Researcher: The target is an archaeal thioredoxin: MGEIIESKDKEFKSILEKSKDKLVIVDFHHPKCFPCLLQDPVLEEVSKERDVIIAKHNVMENPRVPSVLKITSVPTLIFVKDNKVVRAKRGFTKKEKLEEIIDEIEQGGEE

The starting nanobody, numbered sequentially along its chain, is: QVQLQESGGGLVQAGGSLRLSCAKSGRTYSVFLMGWFRQAPGKEREFVAAIIFREGSTNYADSVKGRFTILRDKGMNTAYLQMNSLEPEDTAVYYCAALLYRRPKPRKEDFWGQGTQVTVSS

Predicted complex (target, then binder):
């Protein structure tokens, strides 16, 4: 159904190109971010239930994209559709909220 | 059946202290991580503090650093959040969250408490 992939600075454009086929959710995280660790099971569950791509971007190893996108805190999710960021959510996002955001985007809403 | 038992909430005057507790029931799962999130009315749930049990590593939200301390018990089943110098802005429902695992399955599973009201009056 959906999948979880790794995103790196050098490959980020190809990650965005995938958003032309299905919604891409980029998870900005790092290993010392405890709320990011709690985000992982939520993302795994959503990837099994929804036809989305979860792209995990470690901000300590790959700082360029976060800097360009002005990601100032982790975890942060950005939602990419048709090569365009259509939503951003800062902080831990529980499953119900994440499903709500996905539903809104799939109904054609941009916020 | 695994449950997270929460206690220690209540009403306190500004400048006061409370200690929250979160205990895992049962013997099947082990604790990897325990911590707290909080949610004030009309706000998103936000991270407060967490501890990785094996290492004792801790992490705190900036808004609570120096005032809150997270600890774990010797039995490796319970976390405590000591909240000192409480302010009215700390008023929220505090939710215990845990990542637990069981052998031989190394996959971590998340568990959440029902929430404990903390109210700080001025």
């Amino acid at each position: 159904m959906g999948e979880i992939i790794e995103s790196k600075d050098k490959e980020f454009k190809s990650i965005l190109e995938k958003s032309k086929d299905k919604l891409v959710i980029v998870d900005f995280h790092h290993p010392k971010c405890f709320p990011c660790l709690l985000q992982d099971p939520v993302l795994e569950e959503v990837s099994k239930e929804r036809d989305v791509i979860i792209a995990k971007h470690n901000v300590m190893e790959n700082p360029r994209v976060p800097s360009v996108l002005k990601i100032t805190s982790v975890p942060t999710l950005i939602f990419v559709k048709d090569n365009k960021v259509v939503r951003a959510k800062r902080g831990f996002t529980k499953k119900e909220k994440l499903e709500e955001i996905i539903d809104e985007i799939e109904q054609g809403g941009e916020e | 059946q695994v449950q997270l038992q929460e206690s220690g909430g209540g009403l306190v005057q500004a400048g006061g202290s409370l200690r929250l507790s979160c205990a895992k029931s049962g013997r099947t799962y082990s604790v990897f991580l325990m911590g707290w999130f909080r949610q004030a009315p009309g706000k998103e749930r936000e991270f407060v503090a967490a501890i990785i049990f094996r290492e004792g590593s801790t992490n705190y939200a900036d808004s609570v650093k120096g005032r809150f301390t997270i600890l774990r018990d010797k039995g490796m089943n319970t976390a405590y959040l000591q909240m000192n110098s409480l302010e009215p802005e700390d008023t929220a429902v505090y939710y215990c969250a845990a990542l637990l695992y069981r052998r031989p399955k190394p996959r971590k599973e998340d568990f959440w408490g029902q929430g404990t009201q903390v109210t700080v009056s001025s």

Modeller: All structures and binding outcomes here are computed predictions, not laboratory measurements.

Researcher: The first design makes M34->L in CDR1 and I52->F in CDR2. Binder M34 has no steady contact, while I52 rests against target F34. Is the pair predicted to hurt or help binding?

Modeller: It hurts. No reliable pose emerges, so the starting design stays as the reference. A larger ring at 52 may lack room among its present neighbours, though either edit could be responsible.

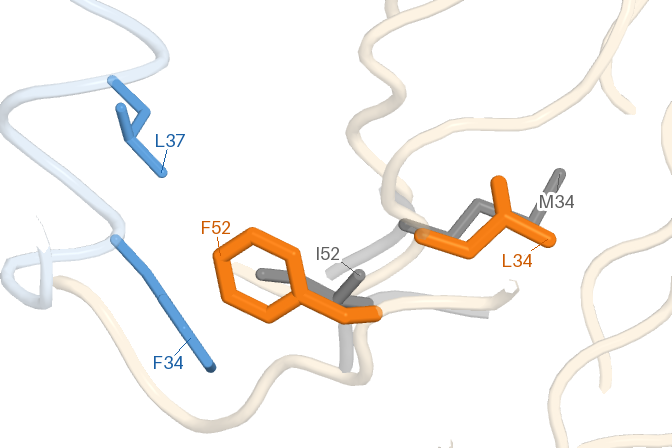
I52->F and M34->L, with old side chains gray, new ones orange, and target F34 and L37 blue. These views use one predicted model apiece and draw its polar contacts as dashes; the description keeps to bonds found in a majority of the models.

Researcher: In CDR2, A50 lies against target F34 and I51 only grazes it. Would A50->T with I51->D be preferred over the reference?

Modeller: No, the reference is predicted to bind far better. The variant's placement is uncertain. Threonine may crowd the target's ring, or aspartate may put a charge where the fold needs a hydrophobic residue.

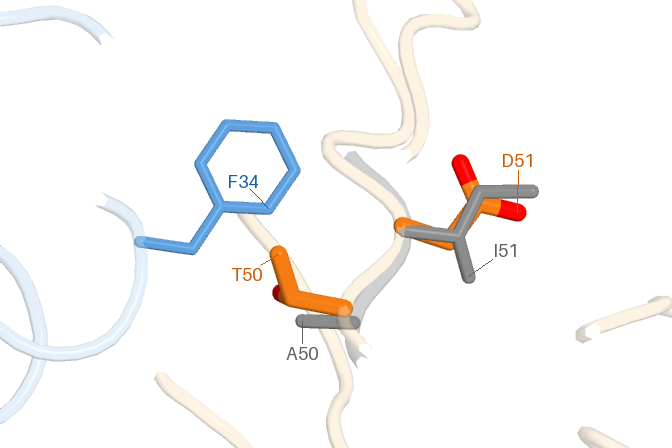
A50->T and I51->D near target F34, overlaid on the reference pose.

Researcher: Binder L33 in CDR1 touches target F34, L37 and L38, and binder I52 shares that phenylalanine. Does L33->G with I52->Y improve or worsen binding?

Modeller: It greatly worsens predicted binding, leaving no dependable pose. Glycine removes a hydrophobic side chain and may loosen the loop, while tyrosine's hydroxyl may suit this nonpolar patch poorly.

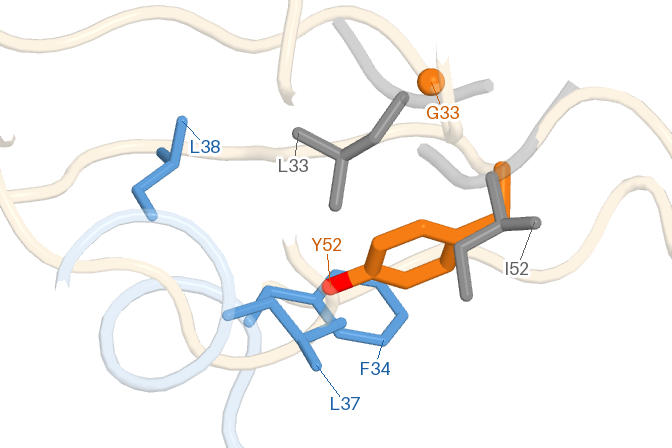
L33->G and I52->Y on the reference pose, with target F34, L37 and L38.

Researcher: Next come L33->I and L99->F. Binder L33 covers that same patch, and L99 in CDR3 meets target L37, L38 and P41. Is binding diminished?

Modeller: Yes, sharply, in the prediction. The binder has no settled placement. Both replacements are hydrophobic, which suggests a problem of shape: isoleucine branches nearer the backbone than leucine, and phenylalanine is bulkier.

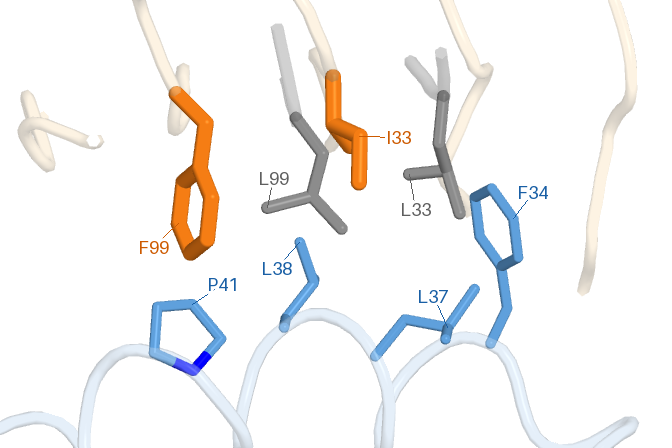
L33->I and L99->F with target F34, L37, L38 and P41.

Researcher: Binder A50 and N59 both lean on target F34. Does A50->Y with N59->H sacrifice binding strength?

Modeller: Yes, predicted strength is sacrificed, and the new contacts cannot be trusted. Two added rings may fill the space that the target's phenylalanine occupies.

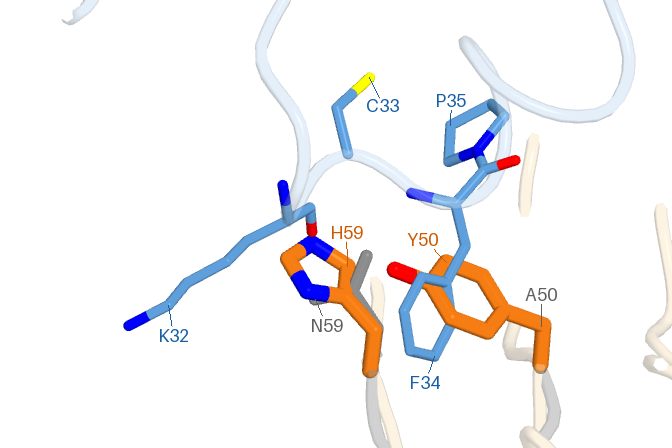
A50->Y and N59->H on the reference pose, with target K32, C33, F34 and P35.

Researcher: In CDR1, F32 just brushes target L37, and M34 makes no lasting contact. What is the net effect of F32->Y with M34->L?

Modeller: A net gain in predicted binding, so this becomes the reference. Binder Y32 still only brushes target L37, and L34 gains no partner. Elsewhere, binder N59 gains a hydrogen bond to the backbone of target F34, while binder L33 loses target L38. The edited residues' own contacts don't explain the gain.

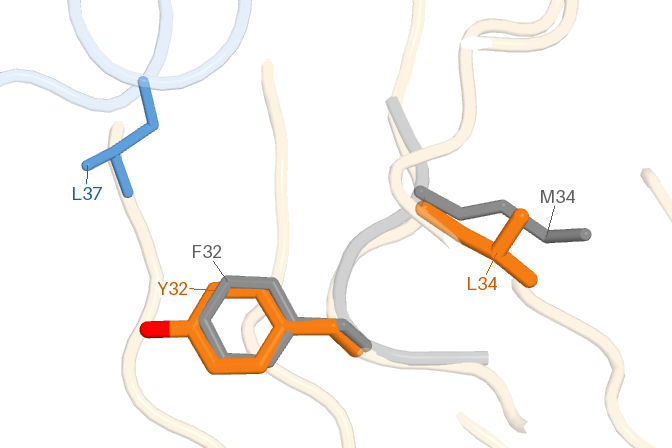
F32->Y and M34->L with target L37.

Researcher: On that background, take Y29->L with I52->F. Binder Y29 has no steady partner, and I52 sits against target F34. Does this hurt or help?

Modeller: It hurts predicted binding badly, and no clear pose results. I52->F has now lost in two different pairings, so its ring may not fit the present surroundings, though Y29->L could also disturb CDR1.

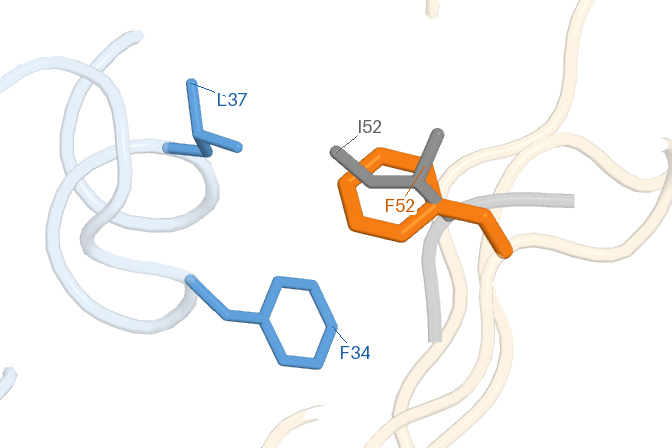
I52->F with target F34 and L37.

Researcher: Binder R107 in CDR3 forms a salt bridge with target E44, close to the like charge of target K48. Would R107->L be preferred when paired with I52->M at the contact with target F34?

Modeller: No, the reference is expected to bind far better. The variant cannot be placed reliably. Leucine cannot keep the salt bridge, and flexible methionine may support the target's ring less firmly; either could contribute.

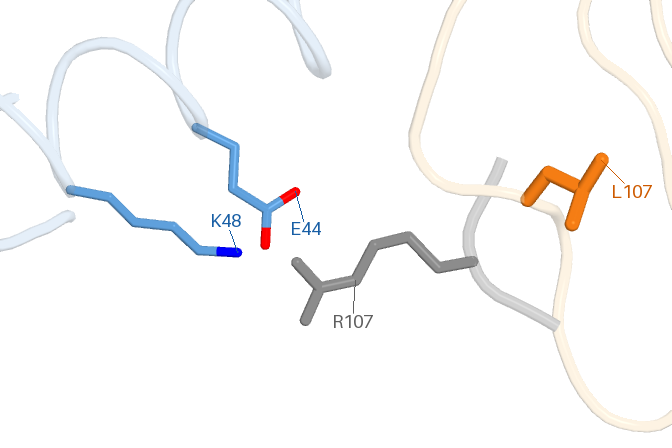
R107->L on the reference pose, with target E44 and K48.

Researcher: Binder A50 adjoins target F34, and binder L99 touches target L37, L38 and P41. Does A50->T with L99->I improve or worsen binding?

Modeller: It worsens modelled binding severely, with no convincing pose. Both edits add branching next to the backbone, which these closely fitted positions may not accommodate.

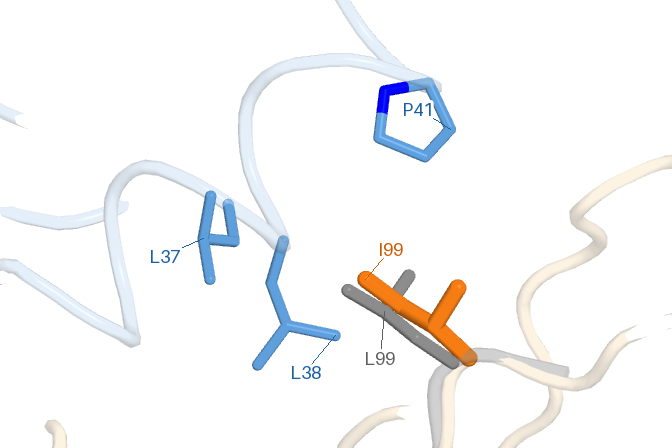
L99->I on the reference pose, with target L37, L38 and P41.

Researcher: Now L33->I joins R107->K. The leucine touches target F34, and the arginine bridges to target E44. Is binding diminished?

Modeller: Yes, predicted binding is diminished. Binder I33 still touches target F34, but K107 has no steady contact. Binder N59 also loses its hydrogen bond, and binder A97 parts from target L38. Lysine keeps the charge but may lack arginine's reach, although the isoleucine could also shift the fit.

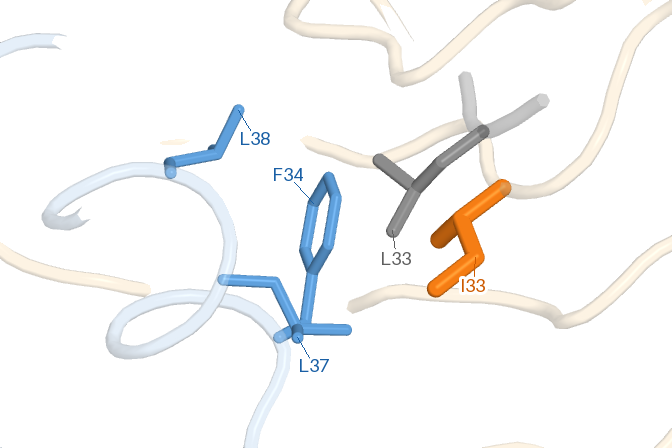
L33->I with target F34, L37 and L38.

Researcher: Binder S57 in CDR2 skims target F34, while binder L99 lies on target L37, L38 and P41. Does S57->L with L99->F sacrifice strength?

Modeller: Yes, a great deal of predicted strength, and the pose becomes uncertain. Both designs with L99->F fare badly, hinting that the ring is too bulky there, though neither tests it alone.

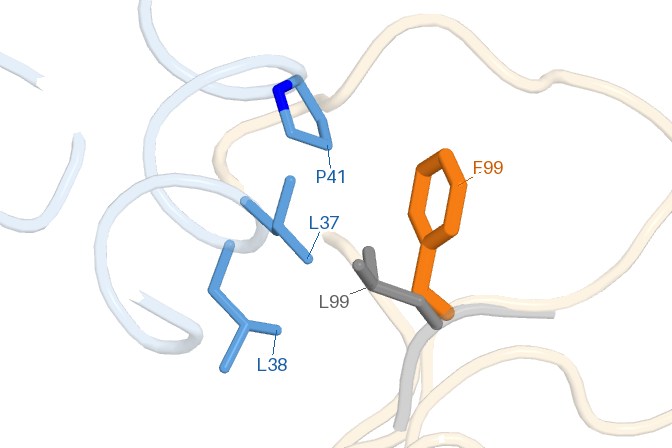
L99->F on the reference pose, beside target L37, L38 and P41.

Researcher: Binder R107 pairs with target E44, and its neighbour K108 hardly reaches target P41. What is the net effect of R107->K with K108->L?

Modeller: A large net loss in predicted binding, without a trustworthy pose. Lysine may again fail to hold the salt bridge, and changing adjacent residues could reshape CDR3.

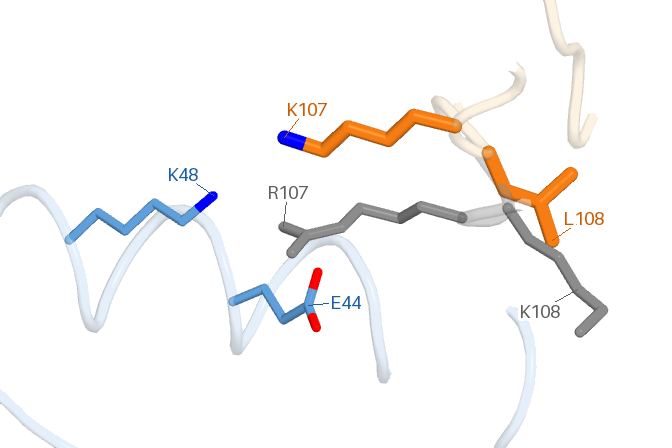
R107->K and K108->L with target E44 and K48.

Researcher: Binder L33 and I52 both press on target F34. Does L33->A with I52->F hurt or help?

Modeller: It helps greatly in the prediction and becomes the reference. A33 keeps contact with target F34, and F52 spreads across target K32, F34 and L37. Binder F37 and A97 now reach target F34 too, and binder N59 trades its packing there for an added hydrogen bond to the backbone of target K32. The gain comes although A97 leaves target L38 and R107 loses its salt bridge.

Since I52->F loses in both designs that retain L33, alanine probably makes room for the ring. The similar glycine and tyrosine pairing fares badly, so the exact side chains seem to matter.

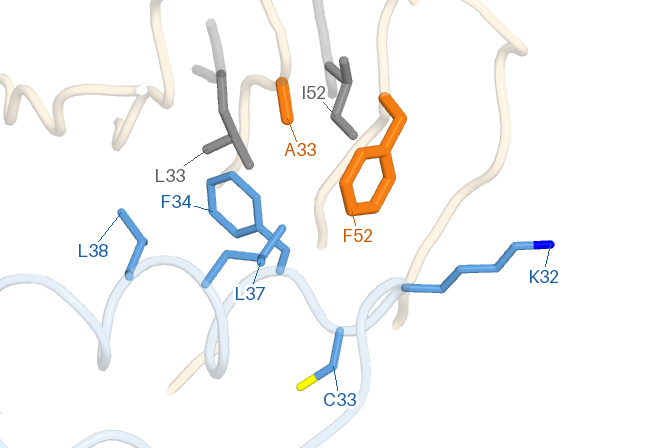
L33->A and I52->F with target K32, C33, F34, L37 and L38.

Researcher: Binder G35 lightly touches target F34, and binder L99 now meets target F34, L37 and L38. Is binding diminished by G35->Y with L99->H?

Modeller: Yes, predicted binding falls steeply, and no pose is credible. Tyrosine may not fit where glycine sits, and histidine brings polarity into a hydrophobic cluster.

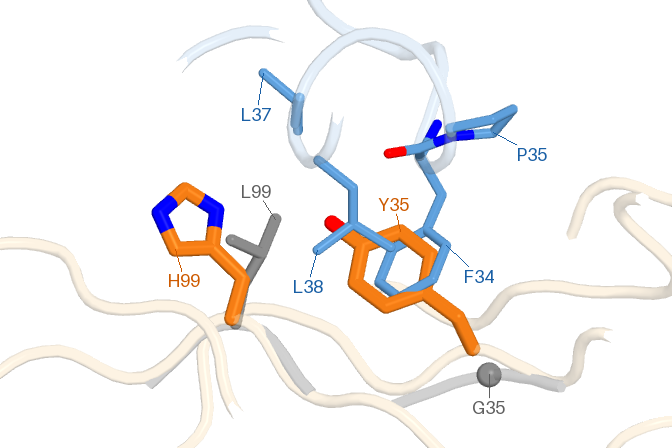
G35->Y and L99->H on the reference pose, with target F34, P35, L37 and L38.

Researcher: Binder L34 makes only glancing contact with target F34, whereas binder F52 spans target K32, F34 and L37. Does L34->F with F52->P sacrifice strength?

Modeller: Yes, heavily, by the prediction. The placement is unresolved. Proline removes the broad aromatic surface and may distort CDR2, while a larger residue at binder position 34 could strain the fold.

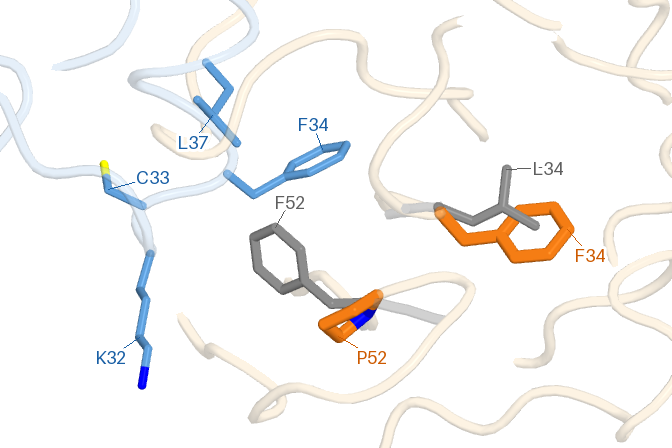
Binder edits L34->F and F52->P on the reference pose, with target K32, C33, F34 and L37.

Researcher: Neither S57 nor K108 of the binder now touches the target steadily. What is the net effect of S57->I with K108->L?

Modeller: A net gain in computed binding, and both edits carry forward. I57 rests against target K32, while L108 has no steady contact. Binder Y32 gains a hydrogen bond to target K32, and binder R107 regains its salt bridge with target E44. Isoleucine plausibly supports the lysine's hydrocarbon stem, but L108 may help indirectly through CDR3, so neither gets sole credit.

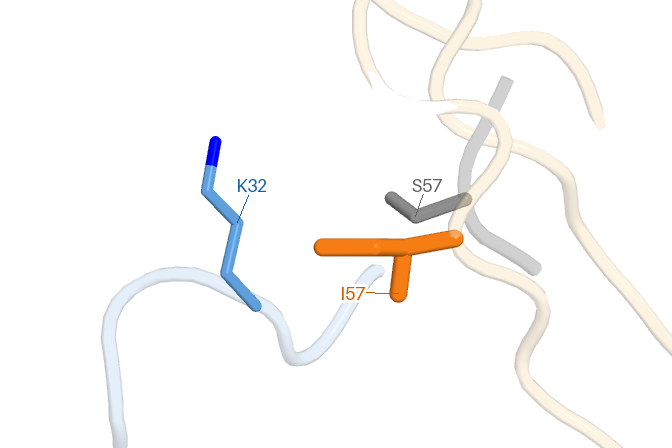
S57->I with target K32.

Researcher: Binder E55 forms a salt bridge with target K32, and binder A97 sits against target F34. Does E55->Q with A97->W hurt or help?

Modeller: It hurts predicted binding greatly, leaving no reliable arrangement. Glutamine gives up the charge that pairs with the lysine, and tryptophan probably crowds the target's ring. Their effects cannot be separated.

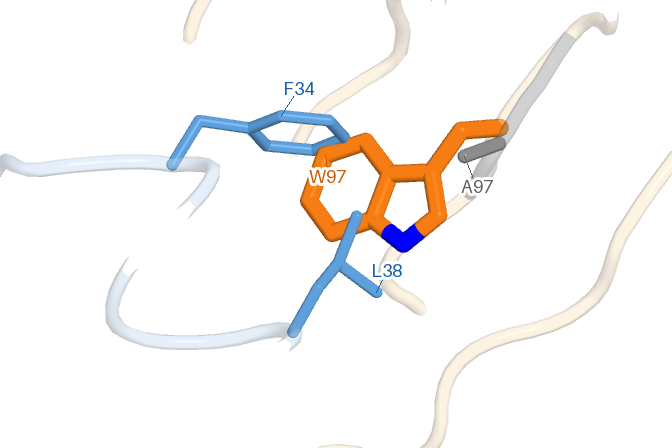
A97->W on the reference pose, with target F34 and L38.

Researcher: Binder N59 hydrogen-bonds to the backbone of target K32 and F34, and binder L99 contacts target F34, L37 and L38. Would N59->Q with L99->E be preferred?

Modeller: No, the reference is predicted to bind far better. The variant has no well-defined pose. Glutamine's extra length may misalign the hydrogen bonds, and glutamate would put a charge against nonpolar side chains.

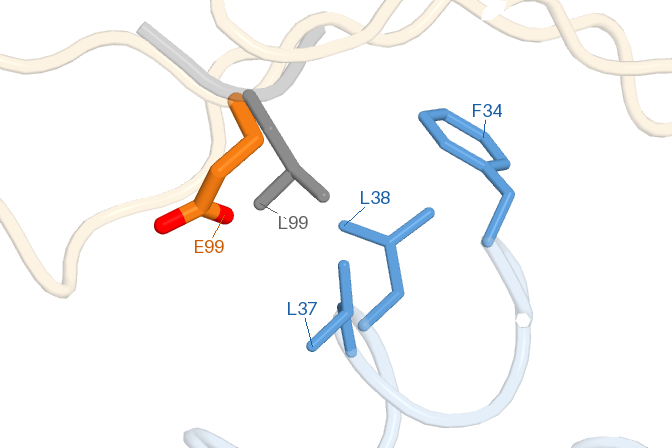
L99->E on the reference pose, with target F34, L37 and L38.

Researcher: Which design is best overall?

Modeller: The one carrying F32->Y, L33->A, M34->L, I52->F, S57->I and K108->L. Its interface is confidently modelled, and it is predicted to bind far better than the start: QVQLQESGGGLVQAGGSLRLSCAKSGRTYSVYALGWFRQAPGKEREFVAAIFFREGITNYADSVKGRFTILRDKGMNTAYLQMNSLEPEDTAVYYCAALLYRRPKPRLEDFWGQGTQVTVSS

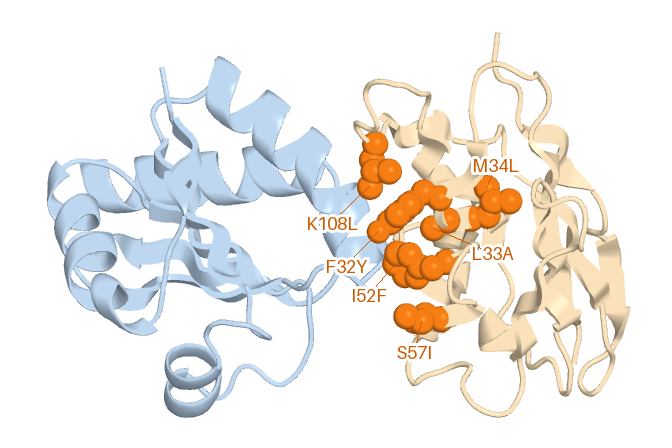
The final complex, with the target pale blue, the binder pale orange, and side chains that differ from the start as orange spheres.

Researcher: What does this target want from a binder?

Modeller: The predictions favor a fitted hydrophobic pocket around target F34, extending over target P35, L37 and L38. On the binder, small alanines at 33, 50 and 97 appear to leave room, while F37, F47, F52 and L99 supply the walls. Framework F37 and W112 also cover target F92. Size seems to need balancing between neighbours, since phenylalanine at 52 wins only alongside alanine at 33.

Around the rim, they favor several partners for target K32: a hydrogen bond from binder Y32, a salt bridge from E55 and nonpolar contact from I57. The short amide of binder N59 holds the target's backbone. Binder R107 pairs with target E44, and the binder's own E44 pairs with target K89.

They disfavor designs with bulk at binder positions 35, 50 or 97, glycine at 33, proline at 52, or replacements for L99, N59 or R107. Because every edit comes paired with another, these warnings describe patterns across designs rather than isolated effects.